# A nanobody meets a CHAP domain, one step at a time

A tyrosine on a loop of the target sits among four side chains of the starting nanobody: an arginine, an alanine, a phenylalanine and a leucine. The target is a CHAP domain-containing protein from Streptosporangiaceae.

Target sequence: MTTRAELIRVIRGELGYRERIDGWTKFAQWYEDHKPAPGFARGPWCQMLISWAAEQAGIPQSVIPRMAYTPYAATWFRGRGRWGRTPKVGALVYFDWGGSTRIDAIDHVGIVTAVLRDGRFRTLEGNTSNRLQEHTRSMAGVAGFAYPNYRAARAQTWTEELVEDLPLIRPGAKGRHPKTIFFLLQARGYGQDLDPAVIDPAVYSPKVVNEVKHLQRAKGLEPDGEVGEQTWPKLLGL

Starting nanobody: QVQLVESGGGLVQAEGSLRLSCLVSGDTISHFDLGWYRQAPGKQREFVARIAWFDLTTYADSVRGRFTISKDNSKKTLYLQMGSLQPEDTAVYYCRLFGYPNYWGQGTQVTVSS

In silico complex, binder last:
Amino acid sequence: MTTRAELIRVIRGELGYRERIDGWTKFAQWYEDHKPAPGFARGPWCQMLISWAAEQAGIPQSVIPRMAYTPYAATWFRGRGRWGRTPKVGALVYFDWGGSTRIDAIDHVGIVTAVLRDGRFRTLEGNTSNRLQEHTRSMAGVAGFAYPNYRAARAQTWTEELVEDLPLIRPGAKGRHPKTIFFLLQARGYGQDLDPAVIDPAVYSPKVVNEVKHLQRAKGLEPDGEVGEQTWPKLLGL
Amino acid sequence: QVQLVESGGGLVQAEGSLRLSCLVSGDTISHFDLGWYRQAPGKQREFVARIAWFDLTTYADSVRGRFTISKDNSKKTLYLQMGSLQPEDTAVYYCRLFGYPNYWGQGTQVTVSS
């Protein structure tokens, strides 16, 4: 599932959510808990829903900021060249129901889930009549669209997923992973004098362990000789 | 149902002052962004000022330094203090409750004579 699709899935999973009569929402409460901002838990929550969903989908703050205030979020995207007038699936649509395109007048945000042949588009929007709803929208009232850099988020997420699937390798381990460590060390400039005809690469032996410790020290890691989530990226050149 | 009623408009000489009020009927206003817009004859309605639910204020460049937006949550009232008024400020002034759906008042006329 693409990073864009995961964000939409997270939001769609909350379809029909209704704020409490006092204005409280779980999305705004989450925001208040993470950004000590008294009174936000009962505030307008359309932007806080986007921030919450980005966190649940594992999207970095460099791709979607964790913000509560729609004009600030729109300014953030525009300042990074991520602002325009074209609906696209996964774009954040910002509205000024007062009819302008001024960022400081924006009062609402949603996420585009489909673009229709007639130029209208489908959205998921929090805080519409006190609930999360799907809408069909035209360009009427649109102040602009923000375009999160989902490719950057996808690449980072893919790299993190790759590393999480790699096992923790301890001294004395045998098999293909010690063999991988042996040759990756040499690719990074460590253990160049270790001869695979003398030292079995398929064994995580003391001399190889020492070279891993040298790499760990050079990379600011604990030099424990254990190849886990922190050391694998350094061996891979990540 | 939310209703917004503006008051305090009138005729004033250039460099004068007026204070507009907007009474909001219905639920508390402390959870909403509120604002002022204006529409001069023959022109589109334009943004004047906004106060966020967390008290951040924003102004159009044309009124910055002359107008002050404020609110009183206990009175459910939004205010616009207008100073150093010019003939170009002549318009119908509308209050707005931000969100979806939007709510607008019916407007109050401000006329600034030279």

All structures and binding effects here come from computer prediction, with no laboratory measurement behind them. Residues are numbered sequentially along each chain, rather than by an antibody scheme.

That tyrosine is the target's Y69, and its neighbors are R50, A52, F54 and L56 in CDR2, the nanobody's second binding loop. CDR1 meets the target's D22 and R42, while CDR3 spans a surface that includes the target's D96, W97, D107 and R137. Each step mutates the running best, initially this starting design.

## CDR1 and its neighbors in CDR2

What happens when CDR1 takes H31R/D33S? The pair is predicted to be strongly advantageous and becomes the running best. The binder's H31 lay against the target's R42 and hydrogen-bonded to the backbone of D22. R31 instead forms a salt bridge with the target's E19 and a hydrogen bond to the backbone of R42. Binder position 33 makes only glancing contact before and after.

Elsewhere, the binder's Y37 gains contacts with the target's D96 and G98, while its Y100 leaves the target's W97 and T128. A long, positive side chain plausibly suits the acidic loop holding E19 and D22, but the two mutations arrive together, so neither can claim the gain.

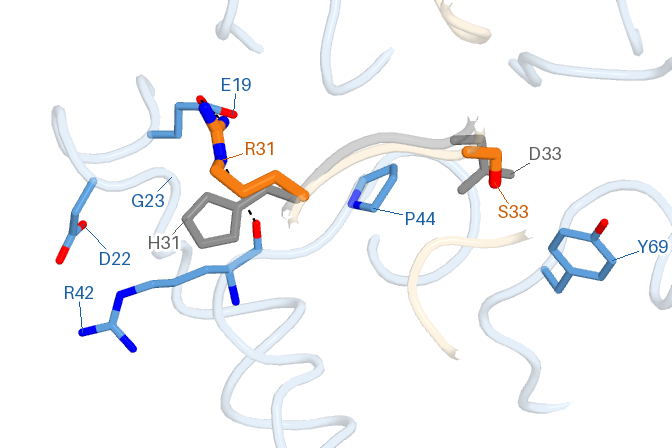
H31R/D33S near the target's E19, D22, R42 and Y69, with old side chains in gray, new ones in orange and target residues in blue. Only one of the repeated predictions is pictured each time, with dashes for its possible hydrogen bonds; the discussion ignores those that don't recur across predictions.

How does R31N fare? It is computed to be highly unfavorable. Asparagine can form hydrogen bonds, but it is neutral and much shorter than the arginine that reached the target's E19. The variant cannot be placed reliably on the target, so its new contacts are unknown.

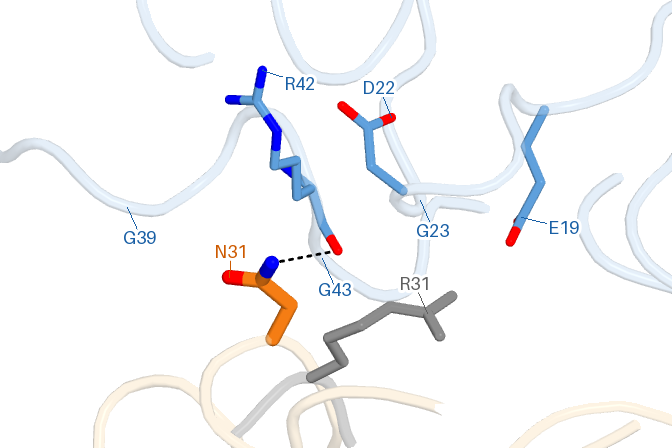
R31N beside the target's E19, D22 and R42.

What does F54R do in CDR2? This mutation is predicted to be severely damaging. The binder's F54 rested against the target's F40 and Y69, and with arginine there, no dependable binding geometry emerges. Those two aromatic rings probably prefer another ring to a flexible, charged neighbor.

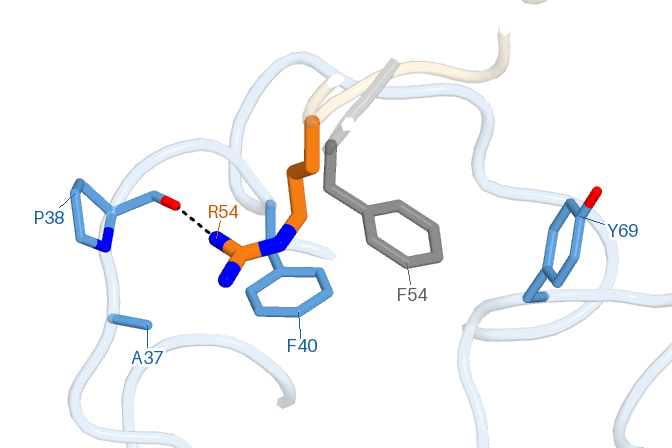
F54R with the target's F40 and Y69.

Back in CDR1, what about R31S? The change is computed to be very unfavorable, and it leaves the nanobody's placement uncertain. Serine's small hydroxyl group is unlikely to stand in for an arginine that engaged both the target's E19 and its R42 backbone.

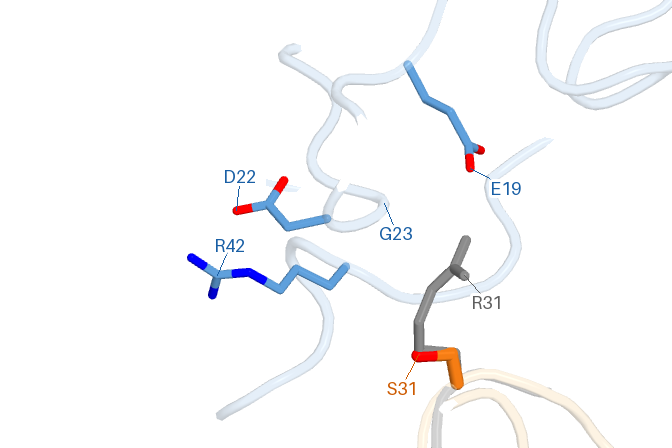
R31S, laid onto the earlier design's pose, near the target's E19, D22 and R42.

What comes of R31K/R50N? Together they are predicted to be heavily damaging, with no trustworthy model of the complex. Lysine keeps the positive charge at binder position 31. Asparagine at 50, however, removes an arginine that lay against the target's Y69 and P71 and hydrogen-bonded to Y69 and the backbones of D104 and I106. Because that loss could be enough by itself, this step cannot tell us whether lysine would serve.

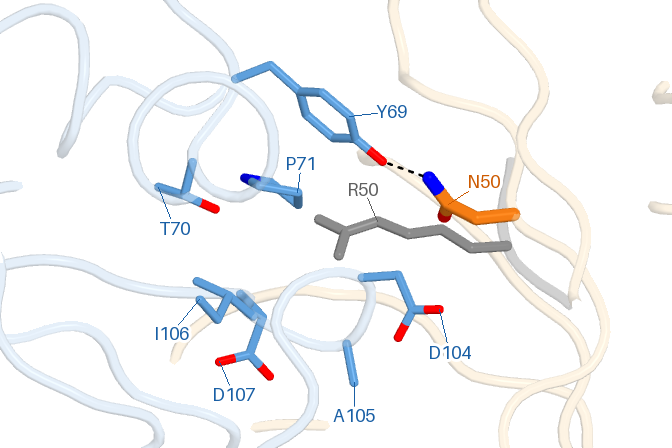
R50N among the target's Y69, P71, D104 and I106.

And R31N/W53F? This pair is computed to be strongly unfavorable, and its binding geometry is unresolved. The binder's W53 covered the target's F40, P44, A68 and Y69, a patch that the smaller phenylalanine might fill less well. Since R31N was already very damaging alone, the effect of W53F remains open.

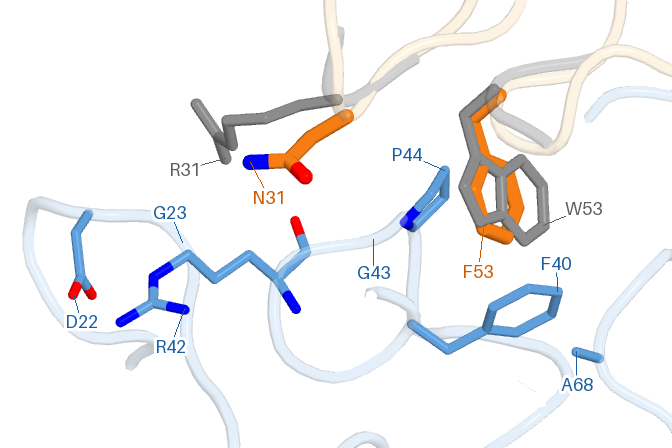
R31N/W53F, overlaid on the earlier design's pose, with the target's D22, F40, R42, P44 and A68.

## CDR3 and CDR1, on either side of the site

What does Y100D bring to CDR3? It is predicted to be advantageous, and it joins H31R/D33S in the running best. Going into this step, the binder's Y100 made a hydrogen bond to the target's N130. D100 instead forms a salt bridge with the target's R137, hydrogen-bonds to T128, and nestles against W97, H108 and T128. Its backbone also pairs with that of the target's S129.

There are possible costs: the target's E125 puts another negative charge nearby, and the binder's Y37 loses its contacts with the target's D96 and G98. The likely reading is that a compact acid, with a positive partner and a hydroxyl group in reach, more than compensates.

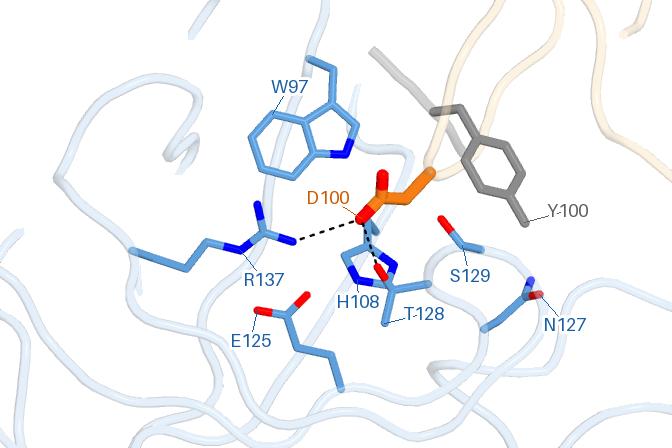
Y100D among the target's W97, H108, E125, T128, S129 and R137.

With D100 in place, how does R31T do? The mutation is computed to be unfavorable. The salt bridge to the target's E19 disappears, and threonine only brushes R42, G43 and P44. Like asparagine and serine, it seems too short to engage the target's acidic loop.

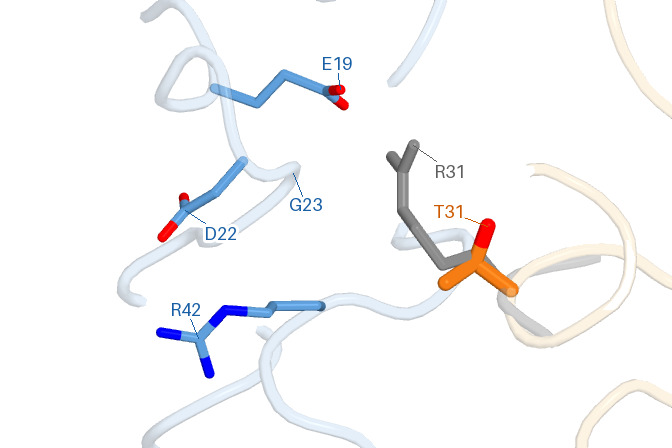
R31T near the target's E19, D22 and R42.

What is the effect of S33T/D100A? The combination is predicted to be very damaging. The binder's S33 just grazed the target's Y69, and T33 finds no consistent partner. A100 keeps a faint touch on the target's W97 but gives up the R137 salt bridge and the hydrogen bonds to T128 and S129. The binder's R96 also loses its salt bridge to the target's D96. Removing the aspartate looks like the larger change, though S33T may contribute.

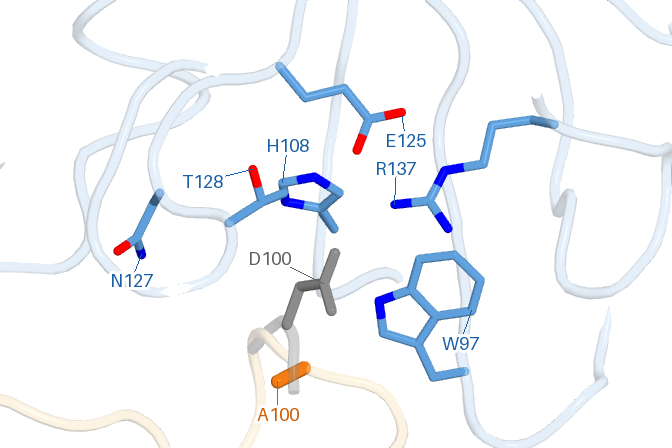
D100A with the target's W97, H108, T128 and R137.

## The aromatic patch and its edges

How does the design respond to L56I/N102A? The pair is predicted to be tolerated, with essentially no change, so the running best stays as it is. In CDR2, L56 leaned on the target's Y69 and Y72, whereas isoleucine only skims Y72. In CDR3, the loosely engaged N102 becomes an alanine that sits against the target's W97. The binder's F54 also picks up the target's Y72, and its G99 backbone bonds to the target's D107, so small gains may offset small losses.

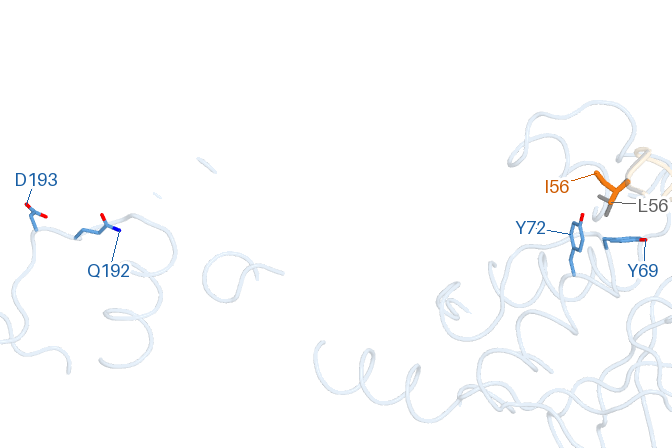
L56I beside the target's Y69 and Y72.

What follows from R31Y/W53R? This double mutation is computed to be sharply unfavorable, and the complex cannot be modelled with confidence. It removes both the positive charge facing the target's E19 and the broad ring covering F40, P44, A68 and Y69. Arginine seems a poor match for that largely nonpolar patch, but either mutation could be responsible.

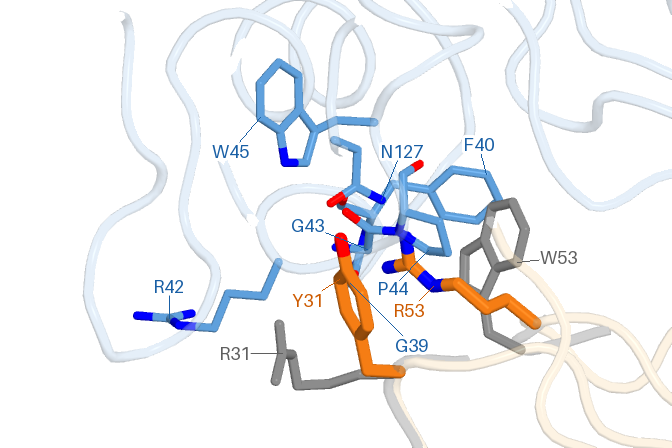
R31Y/W53R, laid onto the earlier design's pose, near the target's F40, R42 and P44.

Where does W53D/N102G lead? It is predicted to be severely damaging, with no clear placement on the target. Aspartate offers a small, charged group to the nonpolar patch that tryptophan covered, while glycine removes a side chain that only lightly met the target's W97, G98 and D107. Binder position 102 accepted alanine in an earlier pair, which points toward W53D, although glycine could also loosen CDR3.

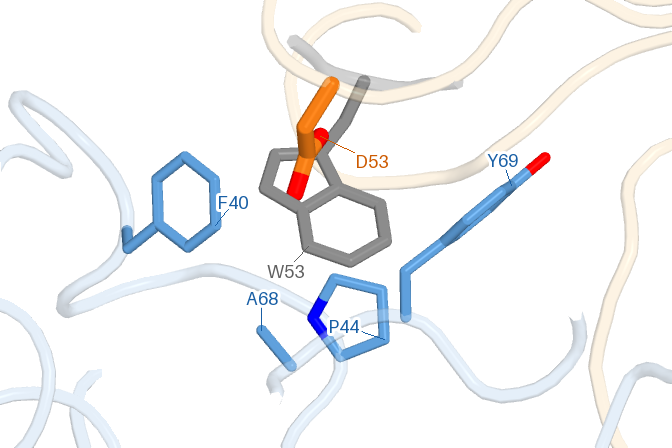
W53D, overlaid on the earlier design's pose, with the target's F40, P44, A68 and Y69.

What does R50S do by itself? It is computed to be highly unfavorable, and the new contacts cannot be established. The binder's R50 linked the target's Y69 and P71 to the backbone at D104 and I106. Arginine can lay its long stem against rings while donating hydrogen bonds to backbone oxygens, a double role that serine presumably cannot fill.

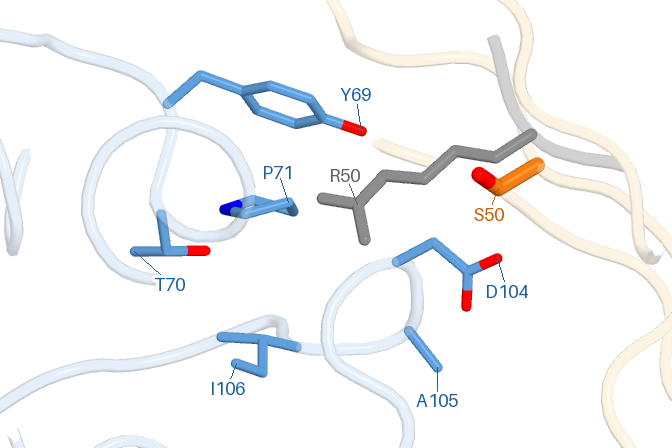
R50S among the target's Y69, P71, D104 and I106.

## Around the rim of the three loops

How about F32N/N102S? These mutations are predicted to be tolerated, leaving the design about level, and they are not carried forward. Binder position 32 only grazes the target's P44 with either side chain, while S102 turns a loose contact into a hydrogen bond with the target's D107.

Meanwhile, the binder's R31 trades its salt bridge with the target's E19 for contact with D22, including a hydrogen bond to that residue's backbone. Arginine's value may therefore lie in reaching this acidic loop, more than in one particular salt bridge.

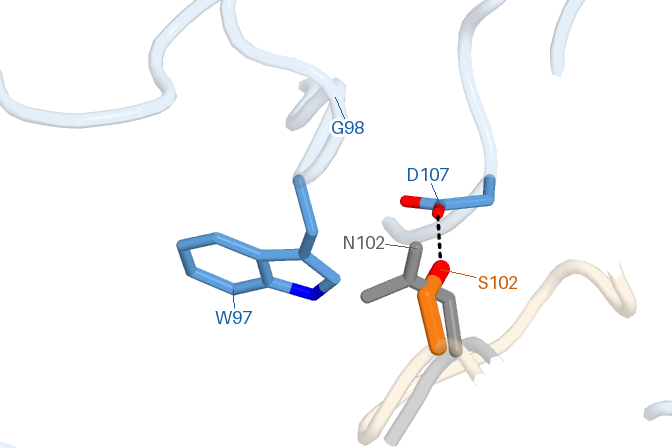
N102S beside the target's W97, G98 and D107.

What happens with P101T in CDR3? The mutation is predicted to be strongly damaging. Proline scarcely met the target's S129, and threonine scarcely meets W97, so their own contacts explain little. Next door, however, the binder's D100 loses its backbone pairing with the target's S129 and exchanges its snug fit against W97 for a backbone hydrogen bond. Proline restricts backbone motion, and it probably helps hold D100 in position.

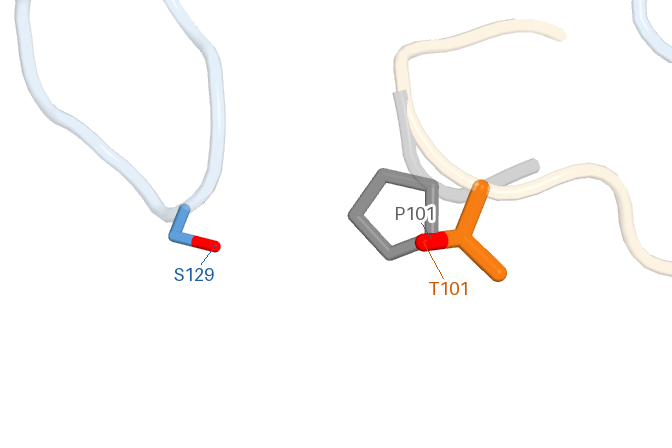
P101T next to the target's S129.

In CDR2, how does F54T turn out? It is computed to be very unfavorable, and no reliable arrangement of the two proteins emerges. Threonine is uncharged but offers much less surface to the target's F40 and Y69 than phenylalanine did. With arginine also very damaging here, the missing ring is the simplest shared explanation.

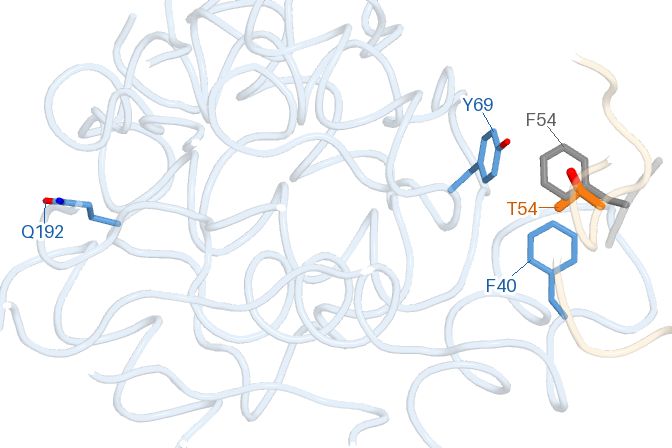
F54T with the target's F40 and Y69.

What does G99R change in CDR3? It is predicted to be damaging. Glycine made only slight contact with the target's W97 and D107. Arginine gains a hydrogen bond to the target's N130, but the binder's D100 loses contact with the target's H108. A bulky neighbor may disturb the aspartate's fit by more than the new bond repays.

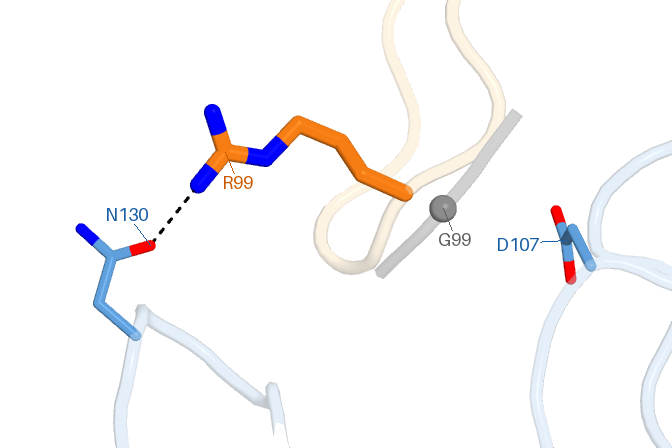
G99R near the target's D107 and N130.

## What this target wants from a binder

The best design overall carries H31R/D33S/Y100D. It is computed to be far more favorable than the start, and its interface is predicted with confidence.

Final sequence: QVQLVESGGGLVQAEGSLRLSCLVSGDTISRFSLGWYRQAPGKQREFVARIAWFDLTTYADSVRGRFTISKDNSKKTLYLQMGSLQPEDTAVYYCRLFGDPNYWGQGTQVTVSS

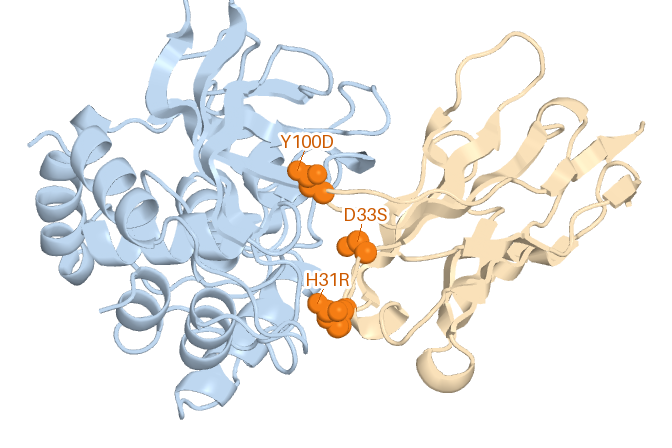
The whole final complex, with the target in pale blue, the binder in pale orange and the side chains that differ from the start as orange spheres.

At the center, the predictions favor arginine at binder position 50, spanning the target's Y69 and its backbone at D104 and I106. They also favor large aromatics at 53 and 54 against the target's F40 and Y69. The evidence is direct for R50 and F54, and less so for W53, which changes only in pairs.

On the flanks, the predictions favor complementary charges: arginine at binder position 31 toward the target's E19 and D22, and aspartate at 100 toward R137 and T128, with the binder's G99 and P101 kept on either side. The binder's R96 pairs with the target's D96 and D107, and its F47, A52, T58, F98 and W104 add packing, though none of these is tested by mutation.

Binder positions 32, 56 and 102 appear to have some latitude, at least in the tolerated pairs. The changes that the predictions argue against are short polar side chains at 31 or 50, charged or small polar replacements for the CDR2 rings, and mutations that unsettle the loop around D100, even at residues that hardly meet the target themselves.